# Designing a nanobody against PTS sugar transporter subunit IIB

The target, PTS sugar transporter subunit IIB from Bacillota: MKPTILVCCASSVATSTIVAGKVREILDDQGFDVEVIQSSFAEMNSKIEMRHPCLIMVTGAVSTPEDIPALVATPFLTGIGKEAIIEKMCEIVGQAVAGK

The starting nanobody, numbered sequentially along its chain: QVQLQESGGGLVQPGGSLRLSCAASGSEHEIRYIGWYRQAPGKQREPVAISILELPNLYAEPVKGRFTISRDNAQNKVYLQMNSLKPEDTAVYYCWLLDEETGEESWGQGTQVTVSS

The predicted pose of the binder on its target:
């Protein structure tokens, strides 16, 4: 089973689409085979329940479940702090793949 | 259509301070992402400081502790207080806005900051 990453934005899908594109590109370059799905904050809990993501990436202030790692992904939009977020993302995804 | 107007650049001695201002107009939506990039001669444009509504401000490593971004949401303005300026801060500073509804970036015309003795 390939792991699922959920990308959530506060408003329209435009920023989550940008983030999702960067996430796919980076993880593909690192050799990870993952599924990236998108959601608004309003649909987030429903998507979590149905898809059980291993990582949630958010572009705003929102409460997420304690049992799923979450990262603020705004560095992919701003360019500040991108390296640290990439490192954490790859670590979490690598653990999820290894713990199949 | 968003328009961004910077002001406040100039020539300053090392160790000095400047305060940049950016006025945003024409936005039909709440401004979530706004801030500053800079471009030094012969270098690529790089982020400096970004204000994100309801989240902590972001600062590039070279400016942490010296620069402070702030915003006035009622007037759609963003400010960059630059303290302890160094010659390597010499650049054109651009106001930047990302429209979260469309994903489109908007840029100001830029304001020159020169740090020289």
């Amino acid at each position: 089973m390939k792991p699922t990453i959920l990308v959530c934005c506060a408003s329209s899908v435009a920023t989550s689409t940008i983030v999702a594109g960067k996430v796919r590109e980076i993880l593909d370059d690192q050799g990870f085979d993952v599924e990236v799905i998108q959601s608004s904050f309003a649909e987030m809990n429903s998507k979590i329940e149905m898809r059980h993501p291993c990582l949630i990436m958010v572009t705003g202030a929102v409460s997420t479940p304690e049992d799923i790692p979450a990262l603020v992904a705004t560095p992919f939009l701003t360019g500040i702090g991108k390296e640290a977020i990439i490192e954490k993302m790859c670590e979490i995804v690598g653990q999820a793949v290894a713990g199949k | 259509q968003v328009q961004l107007q910077e002001s406040g650049g100039g020539l300053v001695q090392p160790g000095g301070s400047l305060r940049l201002s950016c006025a945003a107009s024409g936005s039909e939506h709440e401004i979530r992402y706004i801030g500053w990039y800079r471009q030094a001669p012969g270098k690529q444009r790089e982020p400096v400081a970004i204000s994100i509504l309801e989240l902590p401000n972001l600062y590039a490593e070279p400016v942490k502790g010296r620069f402070t971004i702030s915003r006035d949401n009622a007037q759609n303005k963003v400010y960059l207080q630059m303290n302890s300026l160094k010659p390597e801060d010499t650049a054109v500073y651009y106001c930047w806005l990302l429209d979260e509804e469309t994903g489109e970036e908007s840029w100001g015309q830029g304001t020159q900051v020169t740090v020289s003795s």

All structures here are computer models, and their binding effects are predicted rather than measured.

## 1. Y33H and E101Q

The binder's Tyr33, in CDR1, hydrogen-bonds to the backbone of target Thr59 and rests against Thr74 and Leu77. In CDR3, the binder's Glu101 bonds through its backbone to target Ser12. What happens with Y33H and E101Q?

The mutant underperforms in silico, so the starting design remains the parent. No reliable binding pose emerges. Histidine may be too short to replace tyrosine, but either change could be responsible.

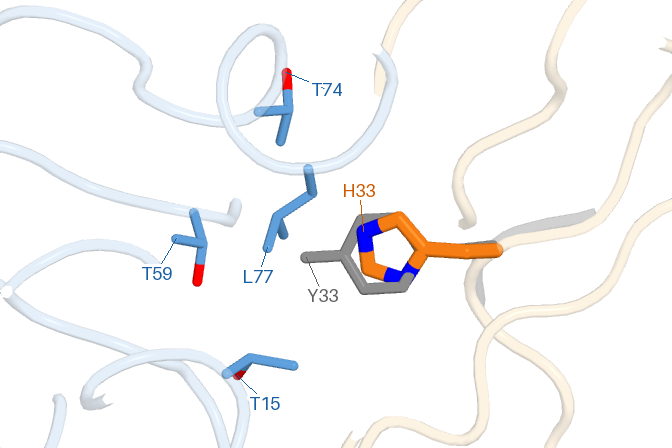
Y33H near target Thr15, Thr59, Thr74 and Leu77, with the old side chain gray, the new one orange and target residues blue. Throughout, dashed lines are the polar contacts of just the one model drawn; the text counts only contacts that most of the models share.

## 2. L98F

The binder's Leu98, in CDR3, makes hydrophobic contact with target Leu77. How does L98F fare?

It is predicted to be neutral and is not kept. Phe98 touches target Ile18 as well as Leu77, and the backbone of binder Glu100 gains a hydrogen bond to target Thr15. However, Glu100 loses its bond to target Ser11, and binder Leu55 leaves target Gly60 and Ala61. These shifts may cancel out.

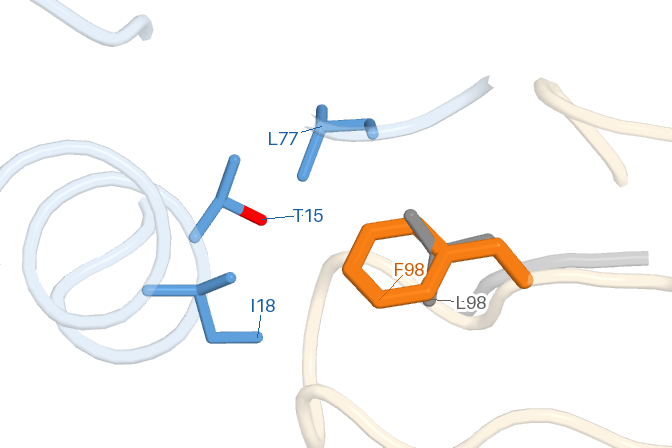
L98F with target Thr15, Ile18 and Leu77.

## 3. L98A

What does L98A do at the same binder position, where leucine meets target Leu77?

The result is a large predicted loss, and Leu98 stays. The mutant cannot be placed confidently on the target. Since phenylalanine is tolerated, this site probably needs hydrophobic bulk that alanine's methyl group cannot supply.

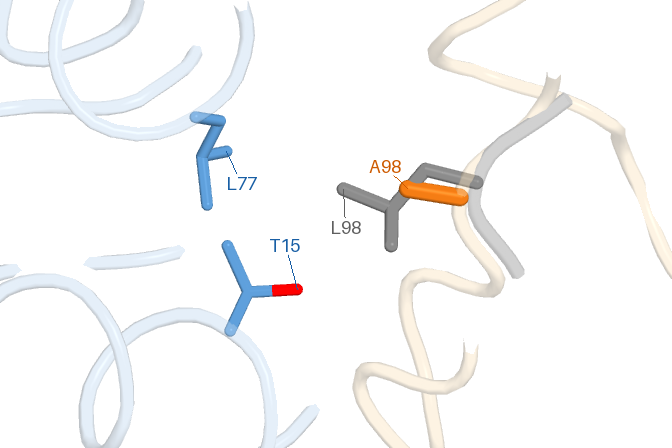
L98A with target Thr15 and Leu77.

## 4. I50L

The binder's Ile50, in CDR2, lies against target Thr78 and Ile80. What follows from I50L, which moves the side chain's branch point?

This change is computed to be strongly unfavorable and is dropped. The modelled complex is too uncertain to show new contacts. The two residues are equal in size, so shape likely matters, perhaps through isoleucine's branch next to the backbone.

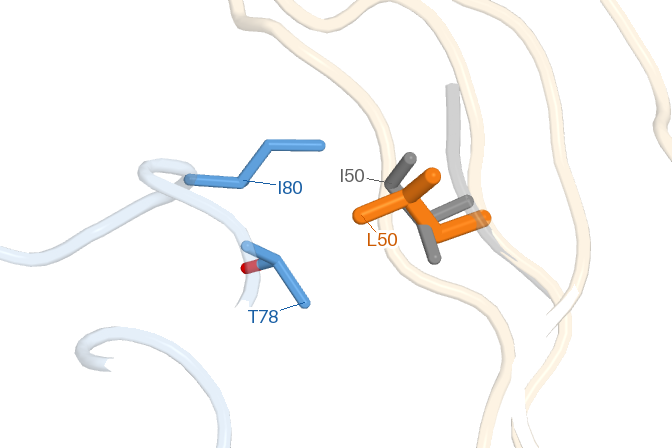
I50L with target Thr78 and Ile80.

## 5. I50W

How does I50W, an aromatic replacement for the binder isoleucine beside target Thr78 and Ile80, compare with the parent?

It underperforms badly in silico, and the parent stands. Again there is no dependable pose. With both leucine and tryptophan faring poorly, the site seems to need a particular fit beyond hydrophobicity alone.

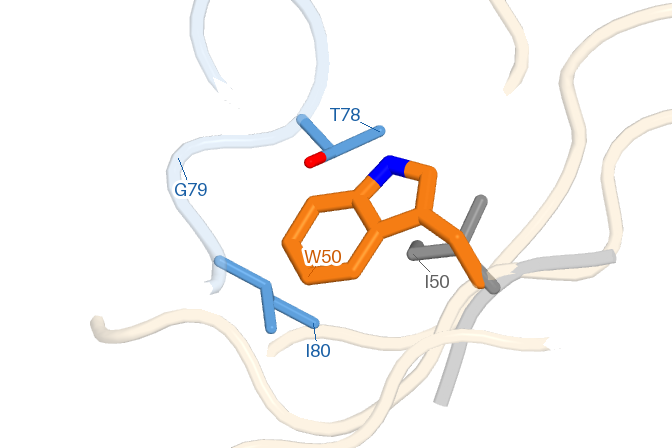
I50W with target Thr78, Gly79 and Ile80.

## 6. E54G and L58E

In the binder's CDR2, Glu54 only grazes target Ala61, while Leu58 sits against target Thr78 and Ile80. What is the effect of E54G with L58E?

The pair brings a predicted gain, and this mutant becomes the parent. Glu58 hydrogen-bonds to target Thr74 and Thr78 while still touching Ile80. Gly54 remains marginal, and binder Tyr33 loses contact with Thr74. A carboxylate suits threonine hydroxyls, which makes Glu58 a plausible cause, although this mutant cannot separate the changes.

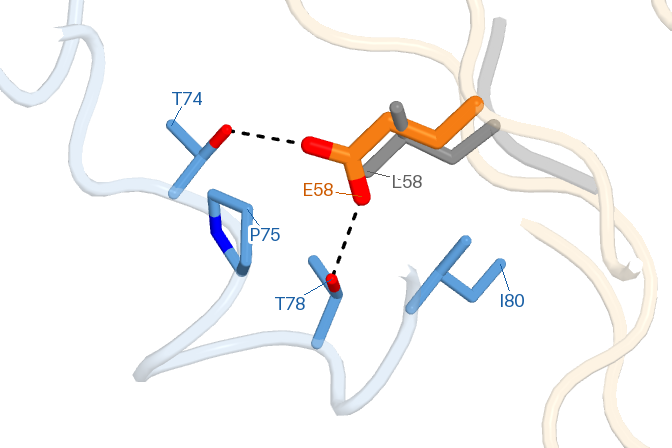
L58E with target Thr74, Pro75, Thr78 and Ile80.

## 7. R32Y

The binder's Arg32, in CDR1, makes only glancing contact with target Ala10 and Thr59. What does R32Y do?

The mutant outperforms the parent in silico and replaces it. Tyr32 settles against target Ala10 and Gly60, while binder Glu100 gains hydrogen bonds to the target's Ala10 backbone and Thr15. These small loop residues probably offer a surface that a flat ring covers better than a flexible, charged chain.

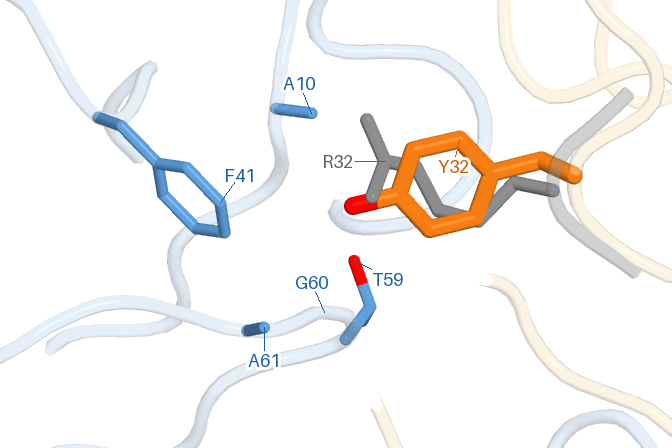
R32Y with target Ala10, Phe41, Thr59, Gly60 and Ala61.

## 8. Y32F and T102P

The binder's Tyr32 covers target Ala10 and Gly60, and its Thr102, in CDR3, just brushes target Ala14. How do Y32F and T102P fare together?

They are predicted to be deleterious, and neither is kept. Phe32 touches Ala10 but not Gly60, and Pro102 stays peripheral. Binder Glu100 loses its hydrogen bond to the Ala10 backbone, and binder Glu101 loses its bonds to target Ser11 and Ser12. Proline may distort CDR3, or the missing tyrosine hydroxyl may matter.

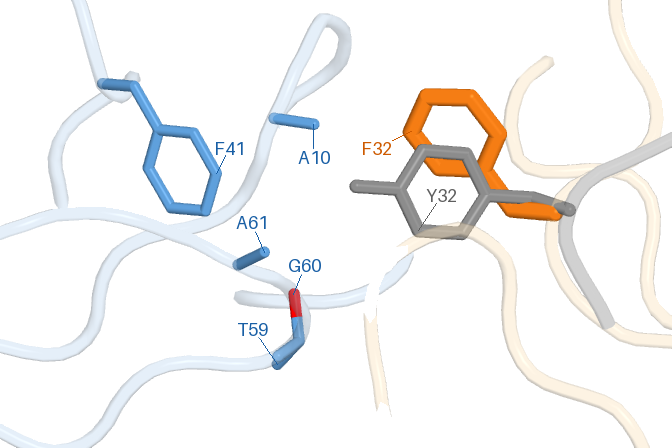
Y32F with target Ala10, Phe41, Thr59, Gly60 and Ala61.

## 9. E100P

The binder's Glu100, in CDR3, hydrogen-bonds to the target's Ala10 backbone and to Thr15, which it also leans on. Its own backbone bonds to target Ser12. What happens with E100P?

There is essentially no predicted change, and the parent is retained. Pro100 keeps only the backbone bond to Ser12. The glutamate side chain apparently adds little net benefit here, perhaps because its bonds merely repay the cost of taking a charge out of water.

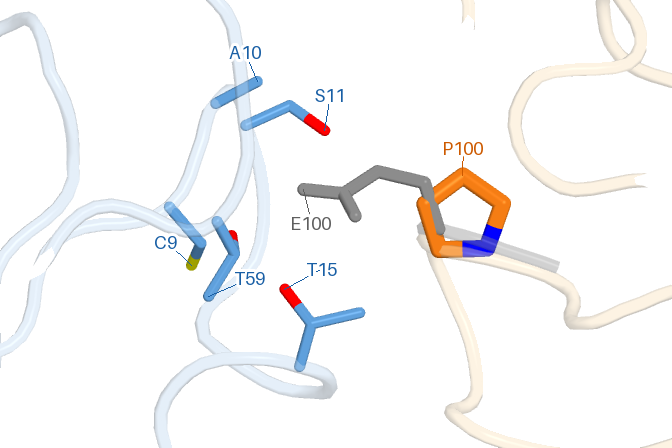
E100P with target Cys9, Ala10, Ser11, Thr15 and Thr59.

## 10. Y33N and E100D

Binder Tyr33 bonds to the backbone of target Thr59 and touches Leu77, while binder Glu100 engages target Ala10, Ser12 and Thr15. What comes of shortening both with Y33N and E100D?

A large predicted loss follows, leaving the parent in place. The model finds no convincing pose. Because position 100 tolerates proline, losing the ring at position 33 is the likelier cause, though it is not isolated here.

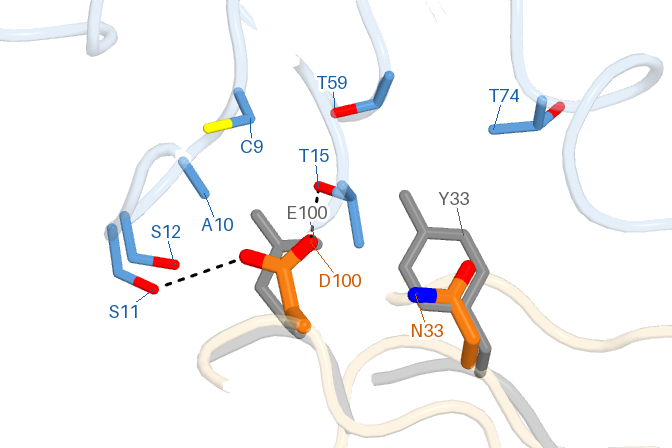
E100D and Y33N with target Cys9, Ala10, Ser11, Ser12, Thr15, Thr59 and Thr74.

## 11. I50L

In the present parent, which carries E54G, L58E and R32Y, binder Ile50 contacts target Thr78. How does I50L behave in this setting?

It is computed to be unfavorable, so Ile50 stays. This time a pose forms, with Leu50 touching both Thr78 and Ile80. The contacts do not explain the loss, but the result again suggests a preference for isoleucine's shape.

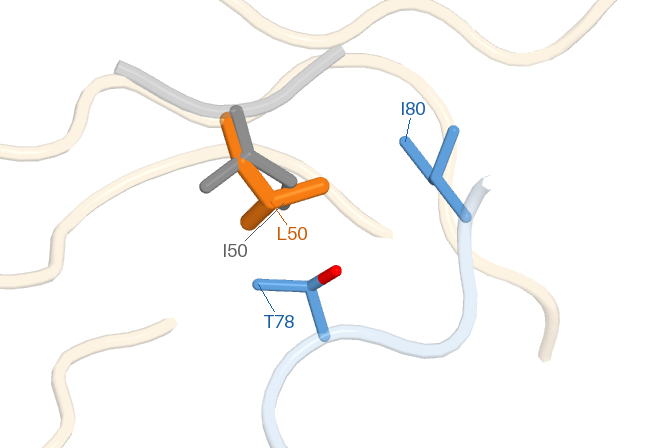
I50L with target Thr78 and Ile80.

## 12. Y59L and E100D

The binder's Tyr59, in CDR2, skims target Ile80, and its Glu100 bonds to target Ala10, Ser12 and Thr15. What do Y59L and E100D do?

The combination is predicted to be neutral and is not carried forward. Leu59 still hardly reaches Ile80, and Asp100 retains only the backbone bond to Ser12, as proline does. Tolerance of aspartate here points further toward Y33N as the problem in mutant 10.

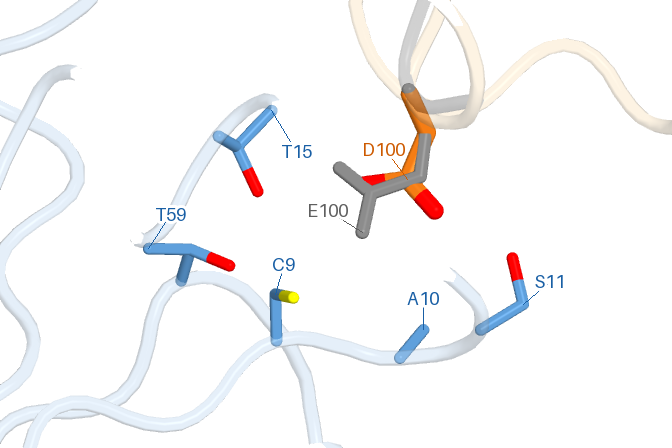
E100D with target Cys9, Ala10, Ser11, Thr15 and Thr59.

## 13. Y59F

What is the effect of Y59F, which removes the hydroxyl from the binder tyrosine that skims target Ile80?

The mutant matches the parent in silico, and Tyr59 is retained. Phe59 makes the same faint contact. This position probably lies too far toward the rim for its side chain to matter much.

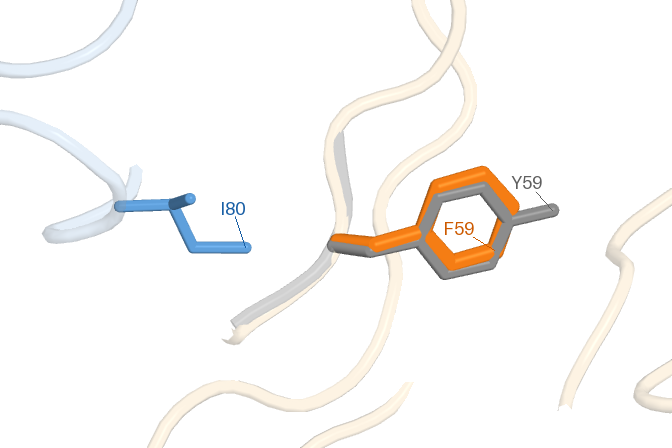
Y59F with target Ile80.

## 14. E28I

The binder's Glu28, in CDR1, has no consistent contact with the target. How does E28I fare?

It is predicted to be beneficial, making this mutant the new parent. Ile28 has no consistent contact either. Binder Glu100 gains a hydrogen bond to the target's Ser11 backbone and loses the one to Thr15, while binder Glu101 loses its bond to Ser11. These shifts do not clearly explain the gain, which may arise indirectly from loop shape or the removal of a charge.

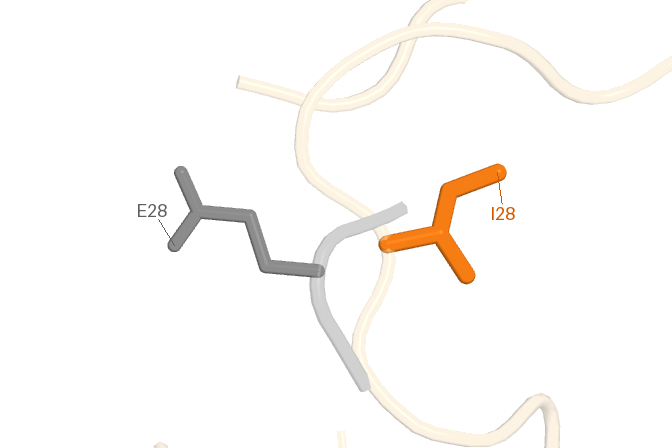
E28I, with no target residue close enough to be drawn.

## 15. E58L

Binder Glu58 hydrogen-bonds to target Thr74 and Thr78 and touches Ile80. What happens when E58L restores the starting residue while Gly54 stays?

The change produces a large predicted loss, and Glu58 is kept. Leu58 still touches Ile80 but cannot bond to the threonines, and a new contact between binder Leu98 and target Thr15 does not compensate. This isolates the value of Glu58 and suggests that its hydrogen bonds drive the gain in mutant 6.

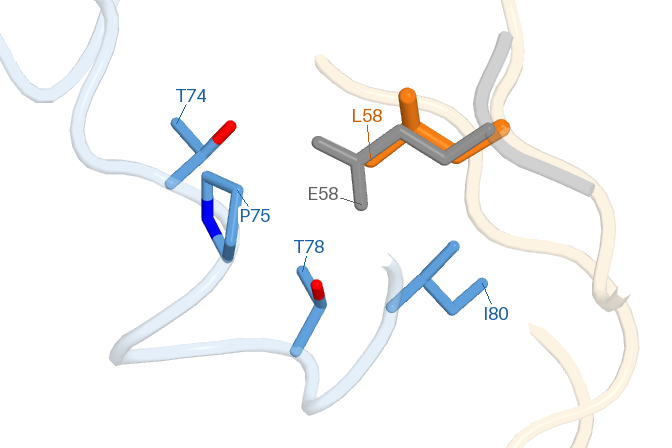
E58L with target Thr74, Pro75, Thr78 and Ile80.

## 16. Y33N and E100V

Binder Tyr33 now lies against target Thr15 and Leu77 and bonds to both the backbone and side chain of Thr59. Binder Glu100 touches target Ala10 and bonds to Ala10 and Ser11. What follows from Y33N with E100V?

The mutant falls far short of the parent in silico and is discarded. No trustworthy pose is found. Y33N is shared with mutant 10 and is again suspect, although valine also gives up the glutamate's side-chain bonds.

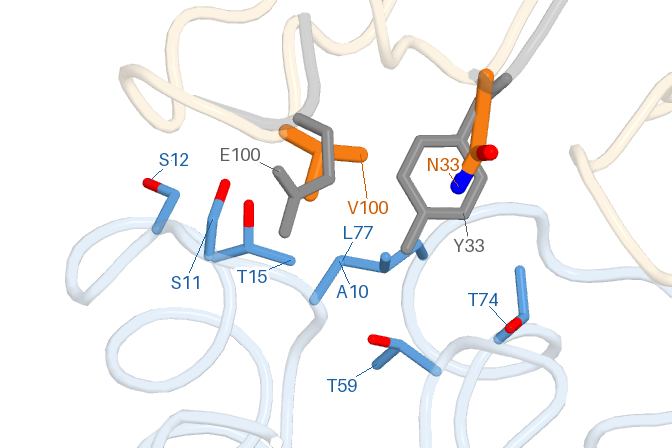
E100V and Y33N with target Ala10, Ser11, Ser12, Thr15, Thr59, Thr74 and Leu77.

## 17. Y32F and L55I

Binder Tyr32 rests on target Ala10 and Gly60, and binder Leu55, in CDR2, rests on target Gly60 and Ala61. How do Y32F and L55I perform?

Together they are computed to be unfavorable, and the parent is unchanged. Both new residues keep those contacts, and Ile55 also reaches target Val72, but binder Tyr33 loses target Thr15. A subtle shift in seating may be responsible. Both mutants containing Phe32 underperform, yet each has another change, so the hydroxyl's role remains uncertain.

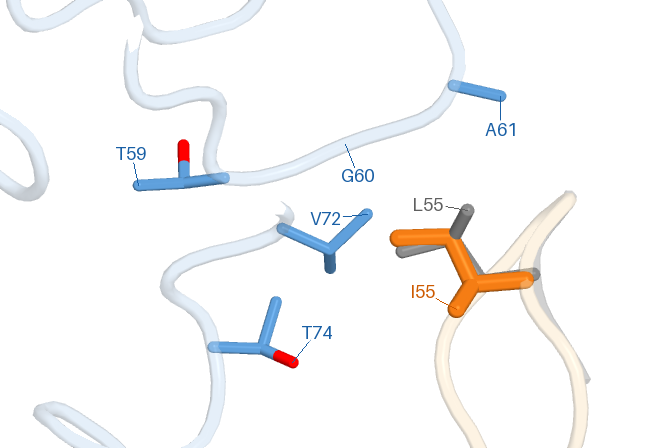
L55I with target Thr59, Gly60, Ala61, Val72 and Thr74.

## 18. L55Y

What does L55Y alone do to the binder's contact with target Gly60 and Ala61?

It is predicted to be strongly deleterious, so Leu55 remains. Tyr55 keeps both contacts, reaches target Val72 and hydrogen-bonds to the Gly60 backbone. Elsewhere, binder Tyr33 loses target Thr15, while binder Glu100 picks up Thr15 but loses its bond to the target's Ser11 backbone. As with isoleucine, reaching Val72 accompanies a disturbance at Tyr33, suggesting that local contacts come at the expense of overall fit.

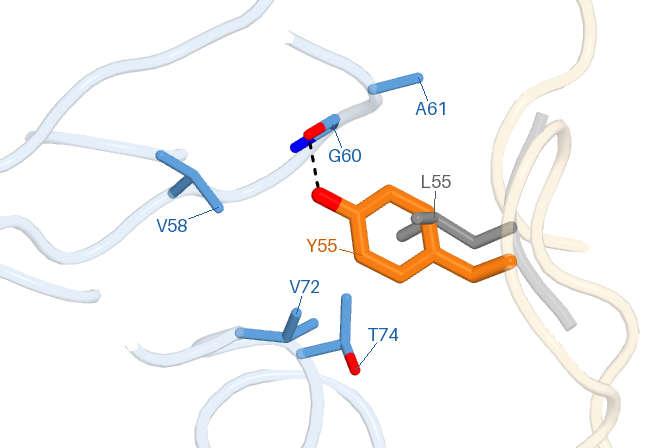
L55Y with target Val58, Gly60, Ala61, Val72 and Thr74.

## 19. Y33T

Binder Tyr33 spans target Thr15 and Leu77 and hydrogen-bonds to target Thr59. What is the effect of Y33T, which offers a hydroxyl on a shorter side chain?

The predicted loss is large, and Tyr33 stays. The mutant has no well-defined pose, like those carrying histidine or asparagine here. This change is made alone, so it supports the inference that the site needs tyrosine's reach and aromatic surface.

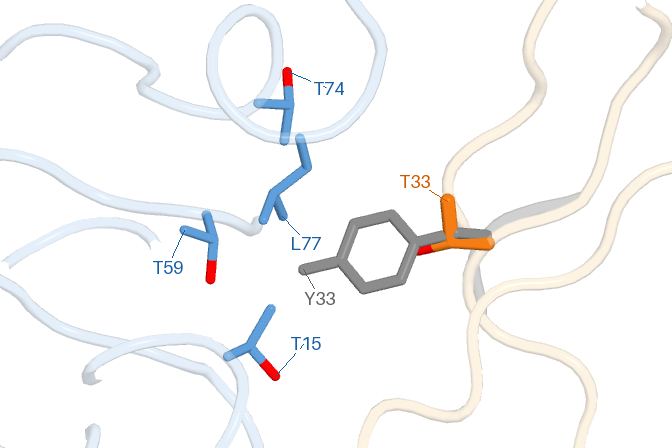
Y33T with target Thr15, Thr59, Thr74 and Leu77.

## What the target asks of a binder

The best design overall is mutant 14, which carries E28I, R32Y, E54G and L58E. It far outperforms the starting design in silico, and its interface is predicted with confidence.

Its sequence: QVQLQESGGGLVQPGGSLRLSCAASGSIHEIYYIGWYRQAPGKQREPVAISILGLPNEYAEPVKGRFTISRDNAQNKVYLQMNSLKPEDTAVYYCWLLDEETGEESWGQGTQVTVSS

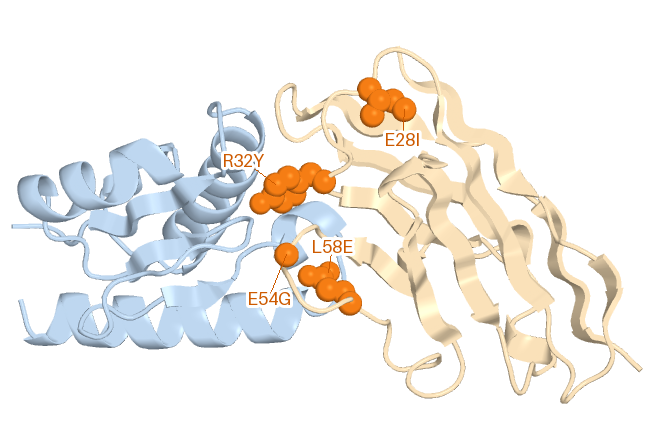
The final complex, with the target pale blue, the binder pale orange and side chains that differ from the start as orange spheres.

The predictions favor a binder that pairs close hydrophobic fit with hydrogen bonds to the target's threonines. Binder Tyr33 joins target Thr15, Thr59 and Leu77, while binder Glu58 supplies a carboxylate for target Thr74 and Thr78. Around them, the models prefer tyrosine at binder position 32 over target Ala10 and Gly60, isoleucine at 50 against Thr78, and leucine at 55 against Gly60 and Ala61. Position 98 appears to need a bulky hydrophobic residue, leucine or phenylalanine, against target Leu77.

Binder Tyr37, Pro47 and Ile52 also contact the target's Thr74 to Ile80 stretch, but their preferences are untested. Binder Glu100 and Glu101 meet the Ala10 to Ser12 loop, although position 100 tolerates proline and aspartate in the parent that precedes E28I. Binder position 59 is permissive, Ile28 seems to help indirectly, and Gly54 has no demonstrated benefit of its own.

The predictions argue against smaller residues at binder position 33, alanine at 98, leucine or tryptophan at 50, tyrosine at 55 and leucine at 58. Extra contacts alone do not make a better modelled binder; the favored designs keep Tyr33 seated and give the target's threonines a polar partner.